Substitutions in a nanobody directed at a DinB-like protein

The target is a DinB-like domain-containing protein from Chloroflexota.

Target sequence: MVNNQKSAEKLLKEGEKTELYFSSLMEHEWQICVYFDKKEWQIKDVLAHFISAEKAFLVLFDNIKKYGLGSPEDFSINEFNNSQVEKMKDIEIADLIKLFHVTRAQTINWVNGLAKEDMEKTGRHPAMGEAKLGEMVKMIYLHNQMHLQDVRSSINIYDGKQKNIQAINTDK

Its binding site is built from both helices and loops. The binder is a nanobody of 116 residues, numbered sequentially rather than by an antibody scheme.

Starting sequence: QVQLVESGGGLVQPRGSLRLSCAASGFSIRFAQVSWYRQAPGKEREMVSTINFDGSSTNYSDSVKGRFTISRDNAKNTVYLHMNSLKPEDTAVYYCNANSWPYNPWGQGTQVTVSS

A model of the two together, with the target as the first chain:
């Protein structure tokens, strides 16, 4: 059983870790590519995605709380994500970090306002399928951590390629 | 390298049984809905069954209800399709698909042939 006070505390802690991680990135790292499906996503696009996805999830969760519905069966998660990231392409990095902070604060405020029985309400999540609201709230920060694993991997691959390029040039 | 691999297909007599496995590697299915589809020769791919992230909710097409059971073992990163009371109409290549954005991978498929 998920306690909404504990969930709000976890959202805060994981949000601070996520925000601190992005704030620690070097200027050149923000342009490293993470995903290559039809459209390239740079690390900055991953941050934009965290913002748009969390706002969309809050709308979804409020709908489930009130009506017990969930995401439509024909919802295109890929089209939504790509559209939202494109809309945010021109937002400066510092402003994206501020938007993430504000967005997480809104999520925490919403979660703190839930009644105990609300956490047990169910609906359709676009990735999880049928799930309880309490489990979907956890997914907000788990979703961040899952993408951050890909971000860290992409940085490691990039660093390794730079080392190999330097080694080839030096040996020739 | 995100991958799903189906296994367990084969040739079986009518009213027989098979268990298909869909094993994931390079990603976790822990938070993903997984689905089985099938495609018979000359036909469009059709949904067979779905299972939500923790197995608490399952759905079946009308053609397989009561005969097929979908299940998952998240510790083994694997989804199963137990097929009972098999009919010649169940002959198809069976595919699994996971809602694991951004790739949403498909397996290569496993052939099930029910002799007539």
């Amino acid at each position: 059983m998920v306690n909404n006070q504990k969930s709000a505390e976890k959202l805060l802690k994981e949000g601070e870790k996520t925000e601190l991680y992005f704030s620690s990135l070097m200027e050149h790292e923000w342009q490293i590519c993470v995903y290559f499906d039809k459209k390239e996503w740079q690390i900055k696009d991953v941050l934009a995605h965290f913002i748009s996805a969390e706002k969309a999830f809050l709308v979804l969760f409020d709908n489930i709380k009130k009506y017990g519905l969930g995401s439509p069966e024909d919802f295109s998660i890929n089209e939504f994500n790509n559209s939202q990231v494109e809309k945010m392409k021109d937002i400066e990095i510092a402003d994206l970090i501020k938007l993430f902070h504000v967005t997480r604060a809104q999520t925490i405020n919403w979660v703190n306002g839930l009644a105990k029985e609300d956490m047990e309400k169910t609906g359709r999540h676009p990735a999880m399928g049928e799930a309880k609201l309490g489990e979907m709230v956890k997914m907000i920060y788990l979703h961040n951590q899952m993408h951050l694993q890909d971000v860290r991997s992409s940085i490691n691959i990039y660093d390794g390629k730079q080392k190999n390029i330097q080694a080839i040039n030096t040996d020739k | 390298q995100v991958q799903l691999v189906e296994s367990g297909g084969g040739l079986v007599q009518p009213r027989g049984s098979l268990r298909l496995s869909c094993a994931a590697s390079g990603f976790s299915i822990r938070f993903a809905q997984v689905s089985w589809y099938r495609q018979a020769p000359g036909k469009e791919r059709e949904m067979v069954s779905t299972i939500n992230f923790d197995g608490s909710s399952t759905n079946y097409s009308d053609s397989v209800k009561g005969r097929f059971t979908i299940s998952r073992d998240n510790a083994k990163n694997t989804v199963y399709l137990h097929m009972n009371s098999l009919k010649p109409e169940d002959t198809a290549v069976y595919y699994c698909n996971a809602n694991s954005w951004p790739y949403n991978p498909w397996g290569q498929g496993t052939q099930v042939t029910v002799s007539s």

The site includes the target stretch from H125 to A131, the loop residues Y35, D37 and W41, and helical surfaces carrying I77, N78, N81 and the hydrophobic M139, L142 and M146. All structures and outcomes described here are computed predictions, untested by experiment. Each step modifies the best design so far, and its substitutions are carried forward only if predicted binding improves.

The first step combines A32→M in CDR1 with S57→P in CDR2. The alanine grazes target A127, and the serine rests against target E130. With both swapped in, the nanobody ends up a weaker predicted binder. No reliable bound arrangement emerges; the bulk of methionine or the backbone restriction of proline could be responsible.

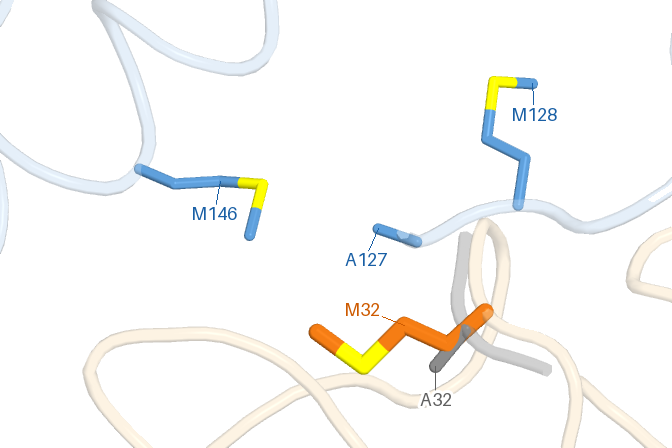
A32→M beside target A127, M128 and M146, with the old side chain gray, the new one orange and target residues blue. Only one of the repeated predictions is pictured each time, with dashes for its possible hydrogen bonds; only those that persist from model to model count as bonds in the text.

N52→G and D54→Y both alter CDR2. The asparagine lies against target G129 and hydrogen-bonds to the E130 backbone, while the aspartate sits near the like-charged target E135. Modelling the pair suggests far poorer binding, with no dependable placement. Losing the asparagine's hydrogen bond may outweigh any relief of charge repulsion.

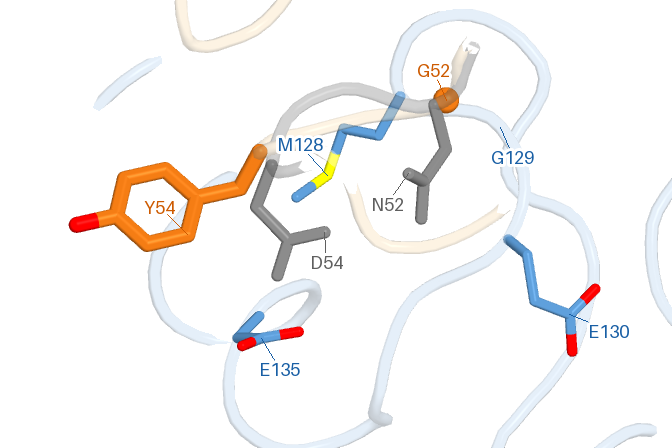
N52→G and D54→Y, laid onto the earlier pose, with target M128, G129, E130 and E135.

N52→F replaces the same asparagine, together with N99→M in CDR3, where the old residue hydrogen-bonds to the backbone of target P126 and touches A127. This variant is predicted to bind far worse, and its contacts are uncertain. Neither new side chain can donate a hydrogen bond as an amide does, which plausibly matters against exposed backbone.

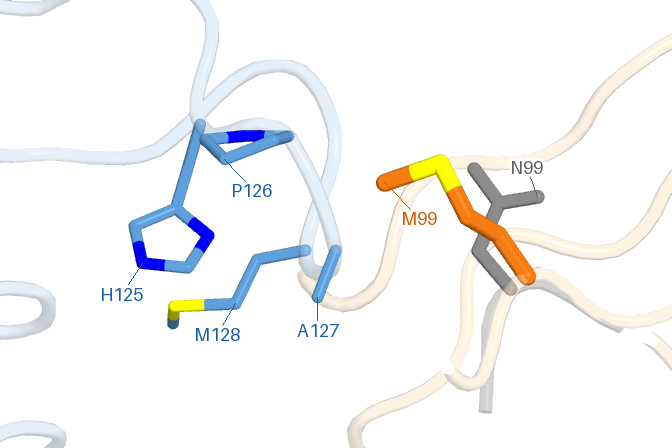
N99→M, laid onto the earlier pose, with target H125, P126, A127 and M128.

F31→W enlarges a CDR1 ring seated on target M139, L142 and M146, while S57→G removes the side chain beside target E130. This form is expected to grip the target less tightly and cannot be placed with confidence. Tryptophan may crowd the hydrophobic patch, or glycine may loosen CDR2.

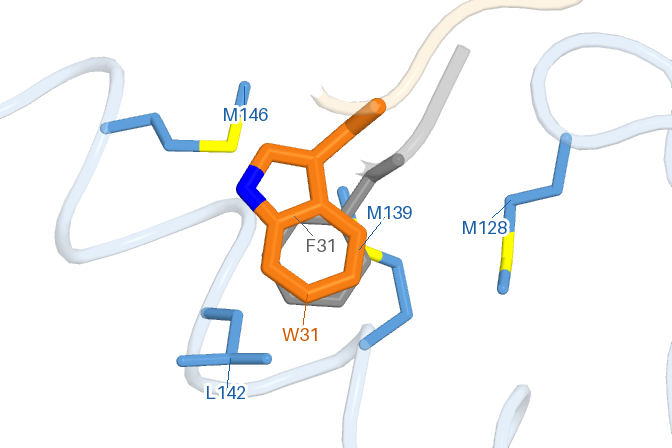
F31→W with target M128, M139, L142 and M146.

Q33→M and N99→D change two neighbours of target A127. The CDR1 glutamine pairs with it backbone to backbone and touches target G129, while the asparagine bonds to target P126. Relative to the best design so far, predicted binding deteriorates, and the complex is poorly defined. One possible cause is the negative aspartate facing a backbone carbonyl to which it cannot donate a hydrogen bond.

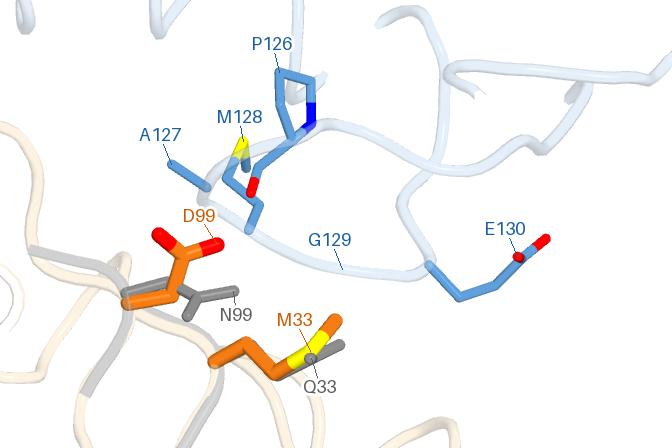
Q33→M and N99→D, laid onto the earlier pose, with target P126 to E130.

W101→M and P102→R are adjacent in CDR3. The tryptophan contacts target W41, I77, N78, N81 and H147, hydrogen-bonding to N78, and the proline touches target Y35. Swapping them in gives a stronger predicted binder, and both are kept. Binder M101 now lies against target F57, A127, M139 and H143, with a backbone hydrogen bond to N81, while binder R102 meets target Y35, W41 and H147. The flexible methionine seems to reach a largely hydrophobic recess as arginine takes over the aromatic surface, although their contributions cannot be separated.

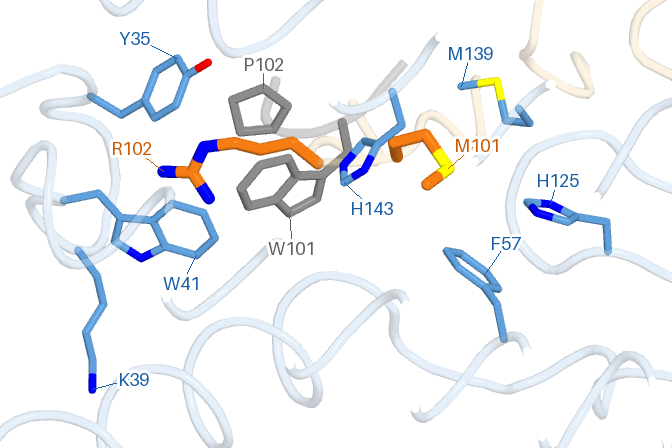
W101→M and P102→R with target Y35, K39, W41, F57, H125, M139 and H143.

S100→T adds a methyl group to a CDR3 residue that only brushes target I77 and A127. The calculation suggests better binding, and threonine is retained. Its contacts are equally marginal and do not explain the gain, though a branched side chain might steady the loop.

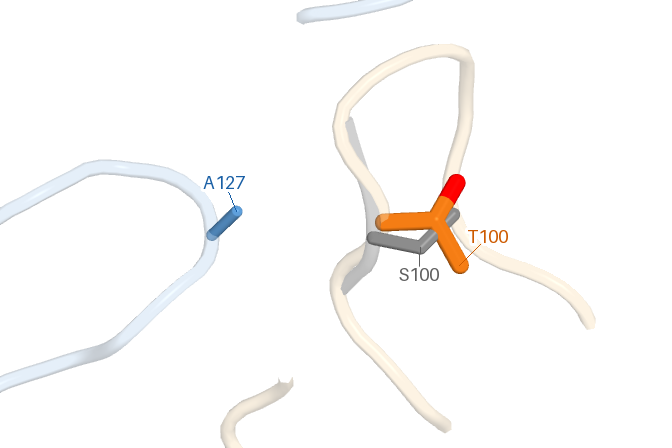
S100→T beside target A127.

A32→P and S57→N alter residues now in only light contact with target A127 and E130, respectively. The variant is predicted to bind about as well and is not adopted. Proline stays peripheral and asparagine settles more closely against E130, suggesting that both positions allow some variation.

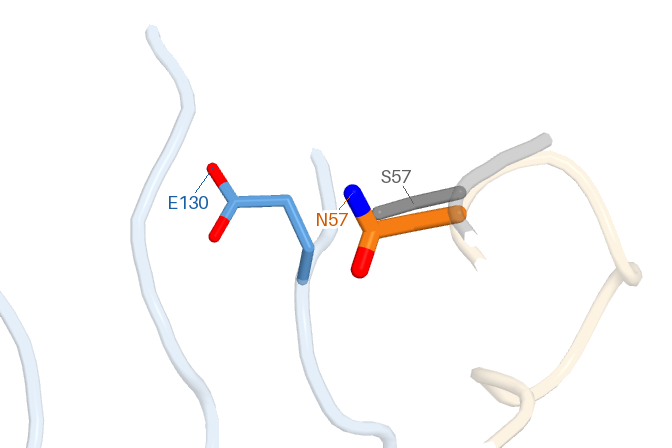
S57→N beside target E130.

F53→L replaces a CDR2 residue that lies on target M128, A131 and E135 and shares a backbone hydrogen bond with M128. The leucine form is expected to grip far less tightly, and no trustworthy pose is found. Hydrophobicity alone appears insufficient here; the flat ring may be needed to support the backbone pairing.

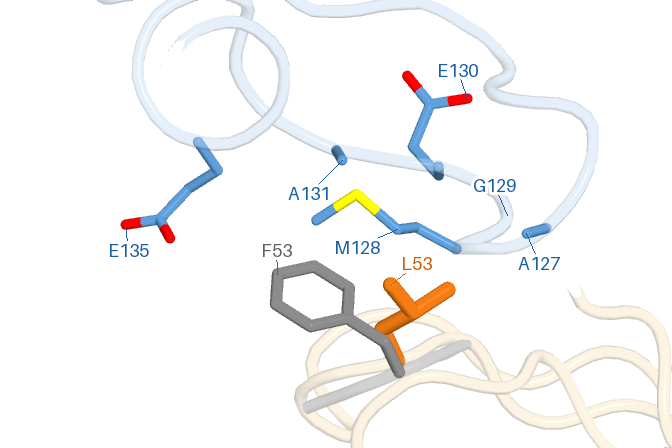
F53→L, laid onto the earlier pose, with target A127 to A131 and E135.

R102→G removes the arginine, which in the best design so far lies against target Y35, W41 and H147, forms a salt bridge with D37 and bonds through its backbone to N81. Computed binding deteriorates sharply, leaving the bound arrangement unresolved. Glycine offers neither packing nor charge and probably makes CDR3 more mobile.

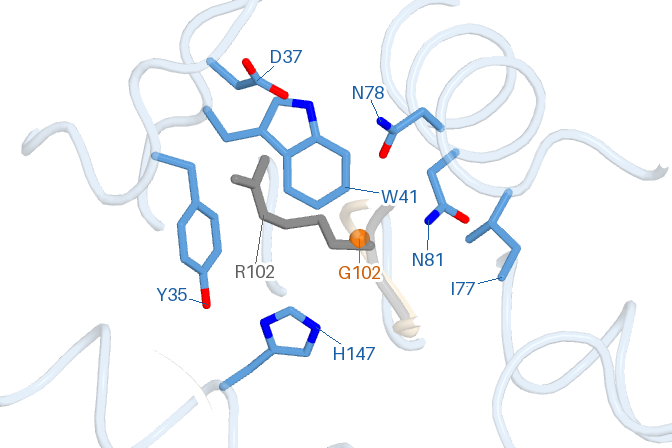
R102→G with target Y35, D37, W41, N81 and H147.

Q33→F and R102→T replace the glutamine beside target A127 and G129 and the arginine bridging to target D37. With these swapped in, the design ends up a much weaker predicted binder, without a credible docked position. Threonine is probably too short to replace the arginine's contacts, and the new ring may also crowd the target loop.

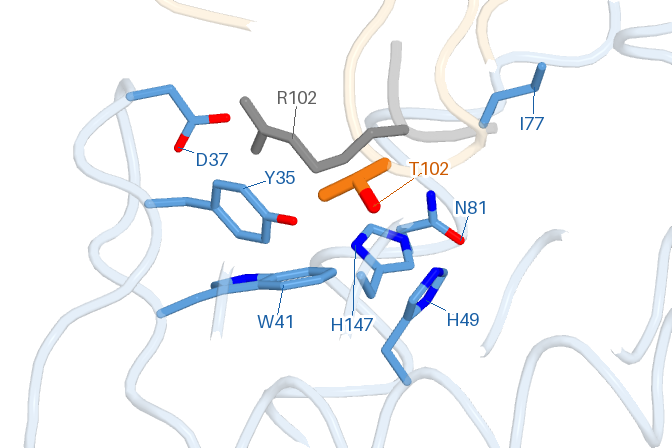
R102→T with target Y35, D37, W41, H49 and H147.

F31→D and F53→N put polar groups in place of the rings covering target M139, L142 and M146, and target M128, A131 and E135, respectively. Modelling suggests far poorer binding and yields no secure contacts. Small polar side chains would likely cover these mostly nonpolar surfaces poorly and be costly to remove from water.

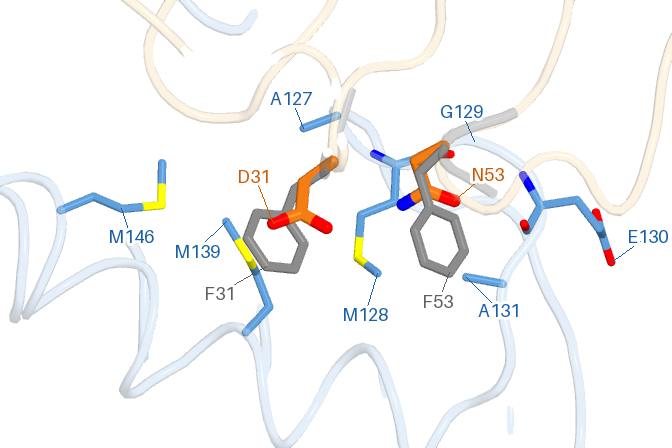
F31→D and F53→N, laid onto the earlier pose, with target A127 to A131, M139 and M146.

R102→L places an uncharged side chain where arginine spans target Y35, W41, H147 and D37. The variant is predicted to bind worse. Leucine preserves the aromatic contacts and the backbone bond to target N81, but the salt bridge disappears, as does a hydrogen bond from binder Y103 to target D37. The polar interactions around D37 thus seem to add something that packing cannot supply.

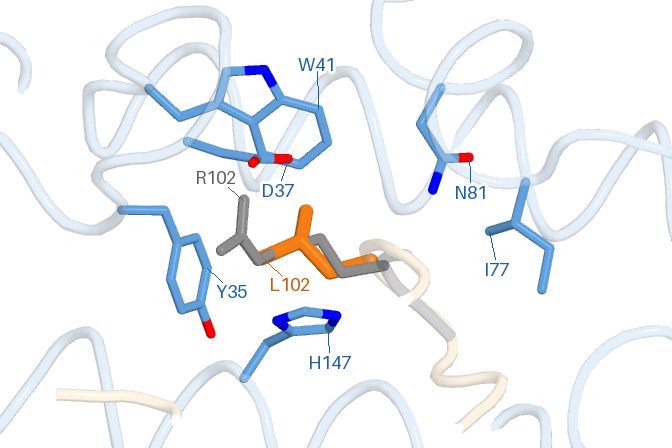
R102→L with target Y35, D37, W41, N81 and H147.

F31→M and R102→M replace the ring on target M139, L142 and M146 and the arginine paired with target D37. This form is modelled as gripping less tightly. Binder M31 keeps M139 and L142 but misses M146. Binder M102 keeps the aromatic contacts without the bonds to target D37 and N81, and binder Y103 loses its hydrogen bond to target D37 and its contact with N78. Losses at either site could account for the result.

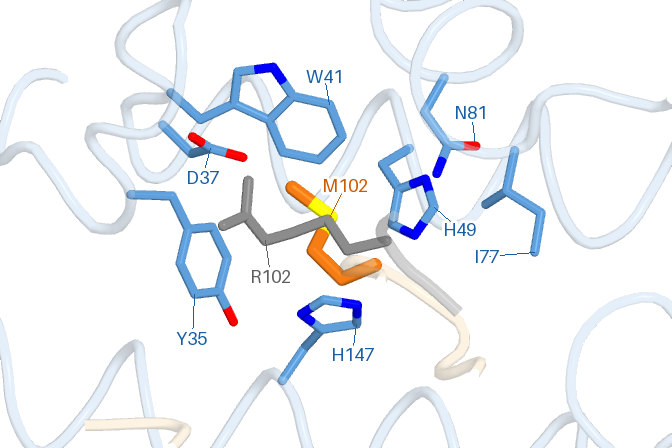
R102→M with target Y35, D37, W41, N81 and H147.

A32→S and F53→Y each add a hydroxyl, to the alanine skimming target A127 and to the ring on target M128, A131 and E135. Relative to the best design so far, predicted binding improves, and both are kept. Serine remains peripheral, while tyrosine retains the backbone bond and the packing on M128 and A131 but no longer rests on E135. These contacts do not explain the gain, and neither substitution can be credited alone.

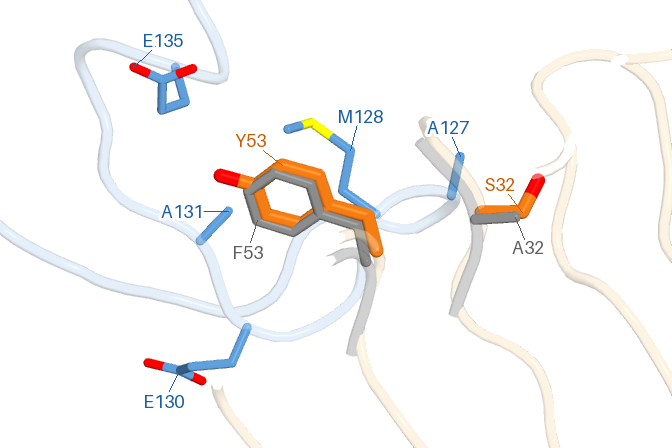
A32→S and F53→Y with target A127, M128, E130, A131 and E135.

R102→S and Y103→I replace both CDR3 partners of target D37; the tyrosine hydrogen-bonds to it and also leans on target N78. Swapping them in leaves a weaker predicted binder. Serine makes a backbone-to-backbone bond with N78, isoleucine touches that same residue, and binder Y53 regains contact with target E135. These contacts apparently fail to compensate for releasing D37 and the aromatic surface.

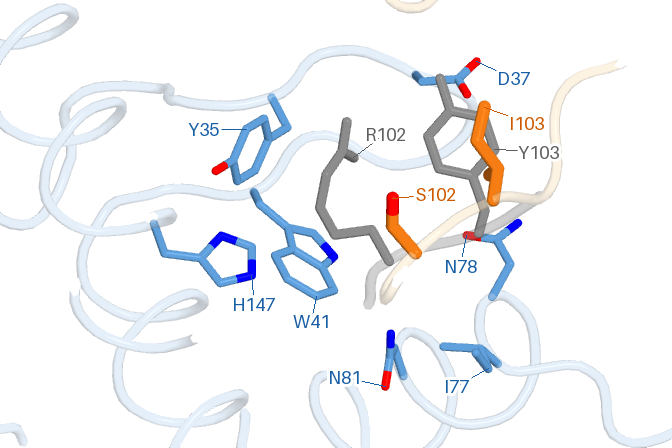
R102→S and Y103→I with target Y35, D37, W41, N78, N81 and H147.

The best design overall carries A32→S, F53→Y, S100→T, W101→M and P102→R. It is predicted to bind far better than the starting nanobody, through a confidently modelled interface.

Final sequence: QVQLVESGGGLVQPRGSLRLSCAASGFSIRFSQVSWYRQAPGKEREMVSTINYDGSSTNYSDSVKGRFTISRDNAKNTVYLHMNSLKPEDTAVYYCNANTMRYNPWGQGTQVTVSS

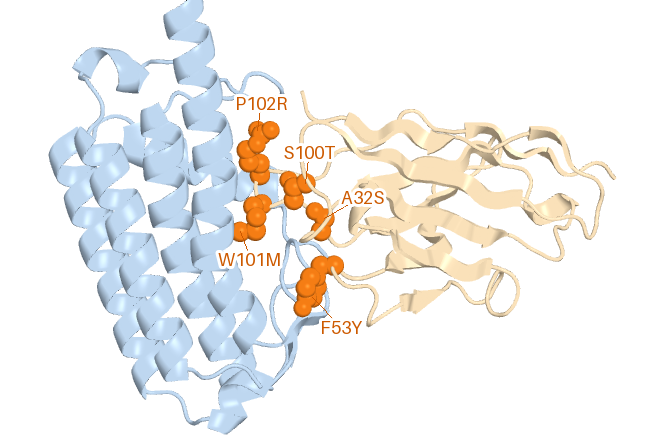
The final complex, with the target pale blue, the binder pale orange and side chains that differ from the start as orange spheres.

Against this target, the predictions favor a binder that follows the target backbone from P126 to E130, using main-chain hydrogen bonds from binder positions 33 and 53 and asparagine side chains at 52 and 99. They favor an aromatic ring at 53 over target M128 and A131, and phenylalanine at 31 on target M139, L142 and M146. In CDR3, the preferred combination is threonine at 100, a flexible hydrophobic methionine at 101, arginine at 102 to cover the target's aromatic residues and pair with D37, and tyrosine at 103 to hydrogen-bond to that same aspartate.

The clearest changes to avoid are removing the ring at 53 and removing the length or charge at 102. Replacing binder F31, Q33, N52 or N99 also accompanies poorer predicted binding, although that evidence comes only from paired substitutions.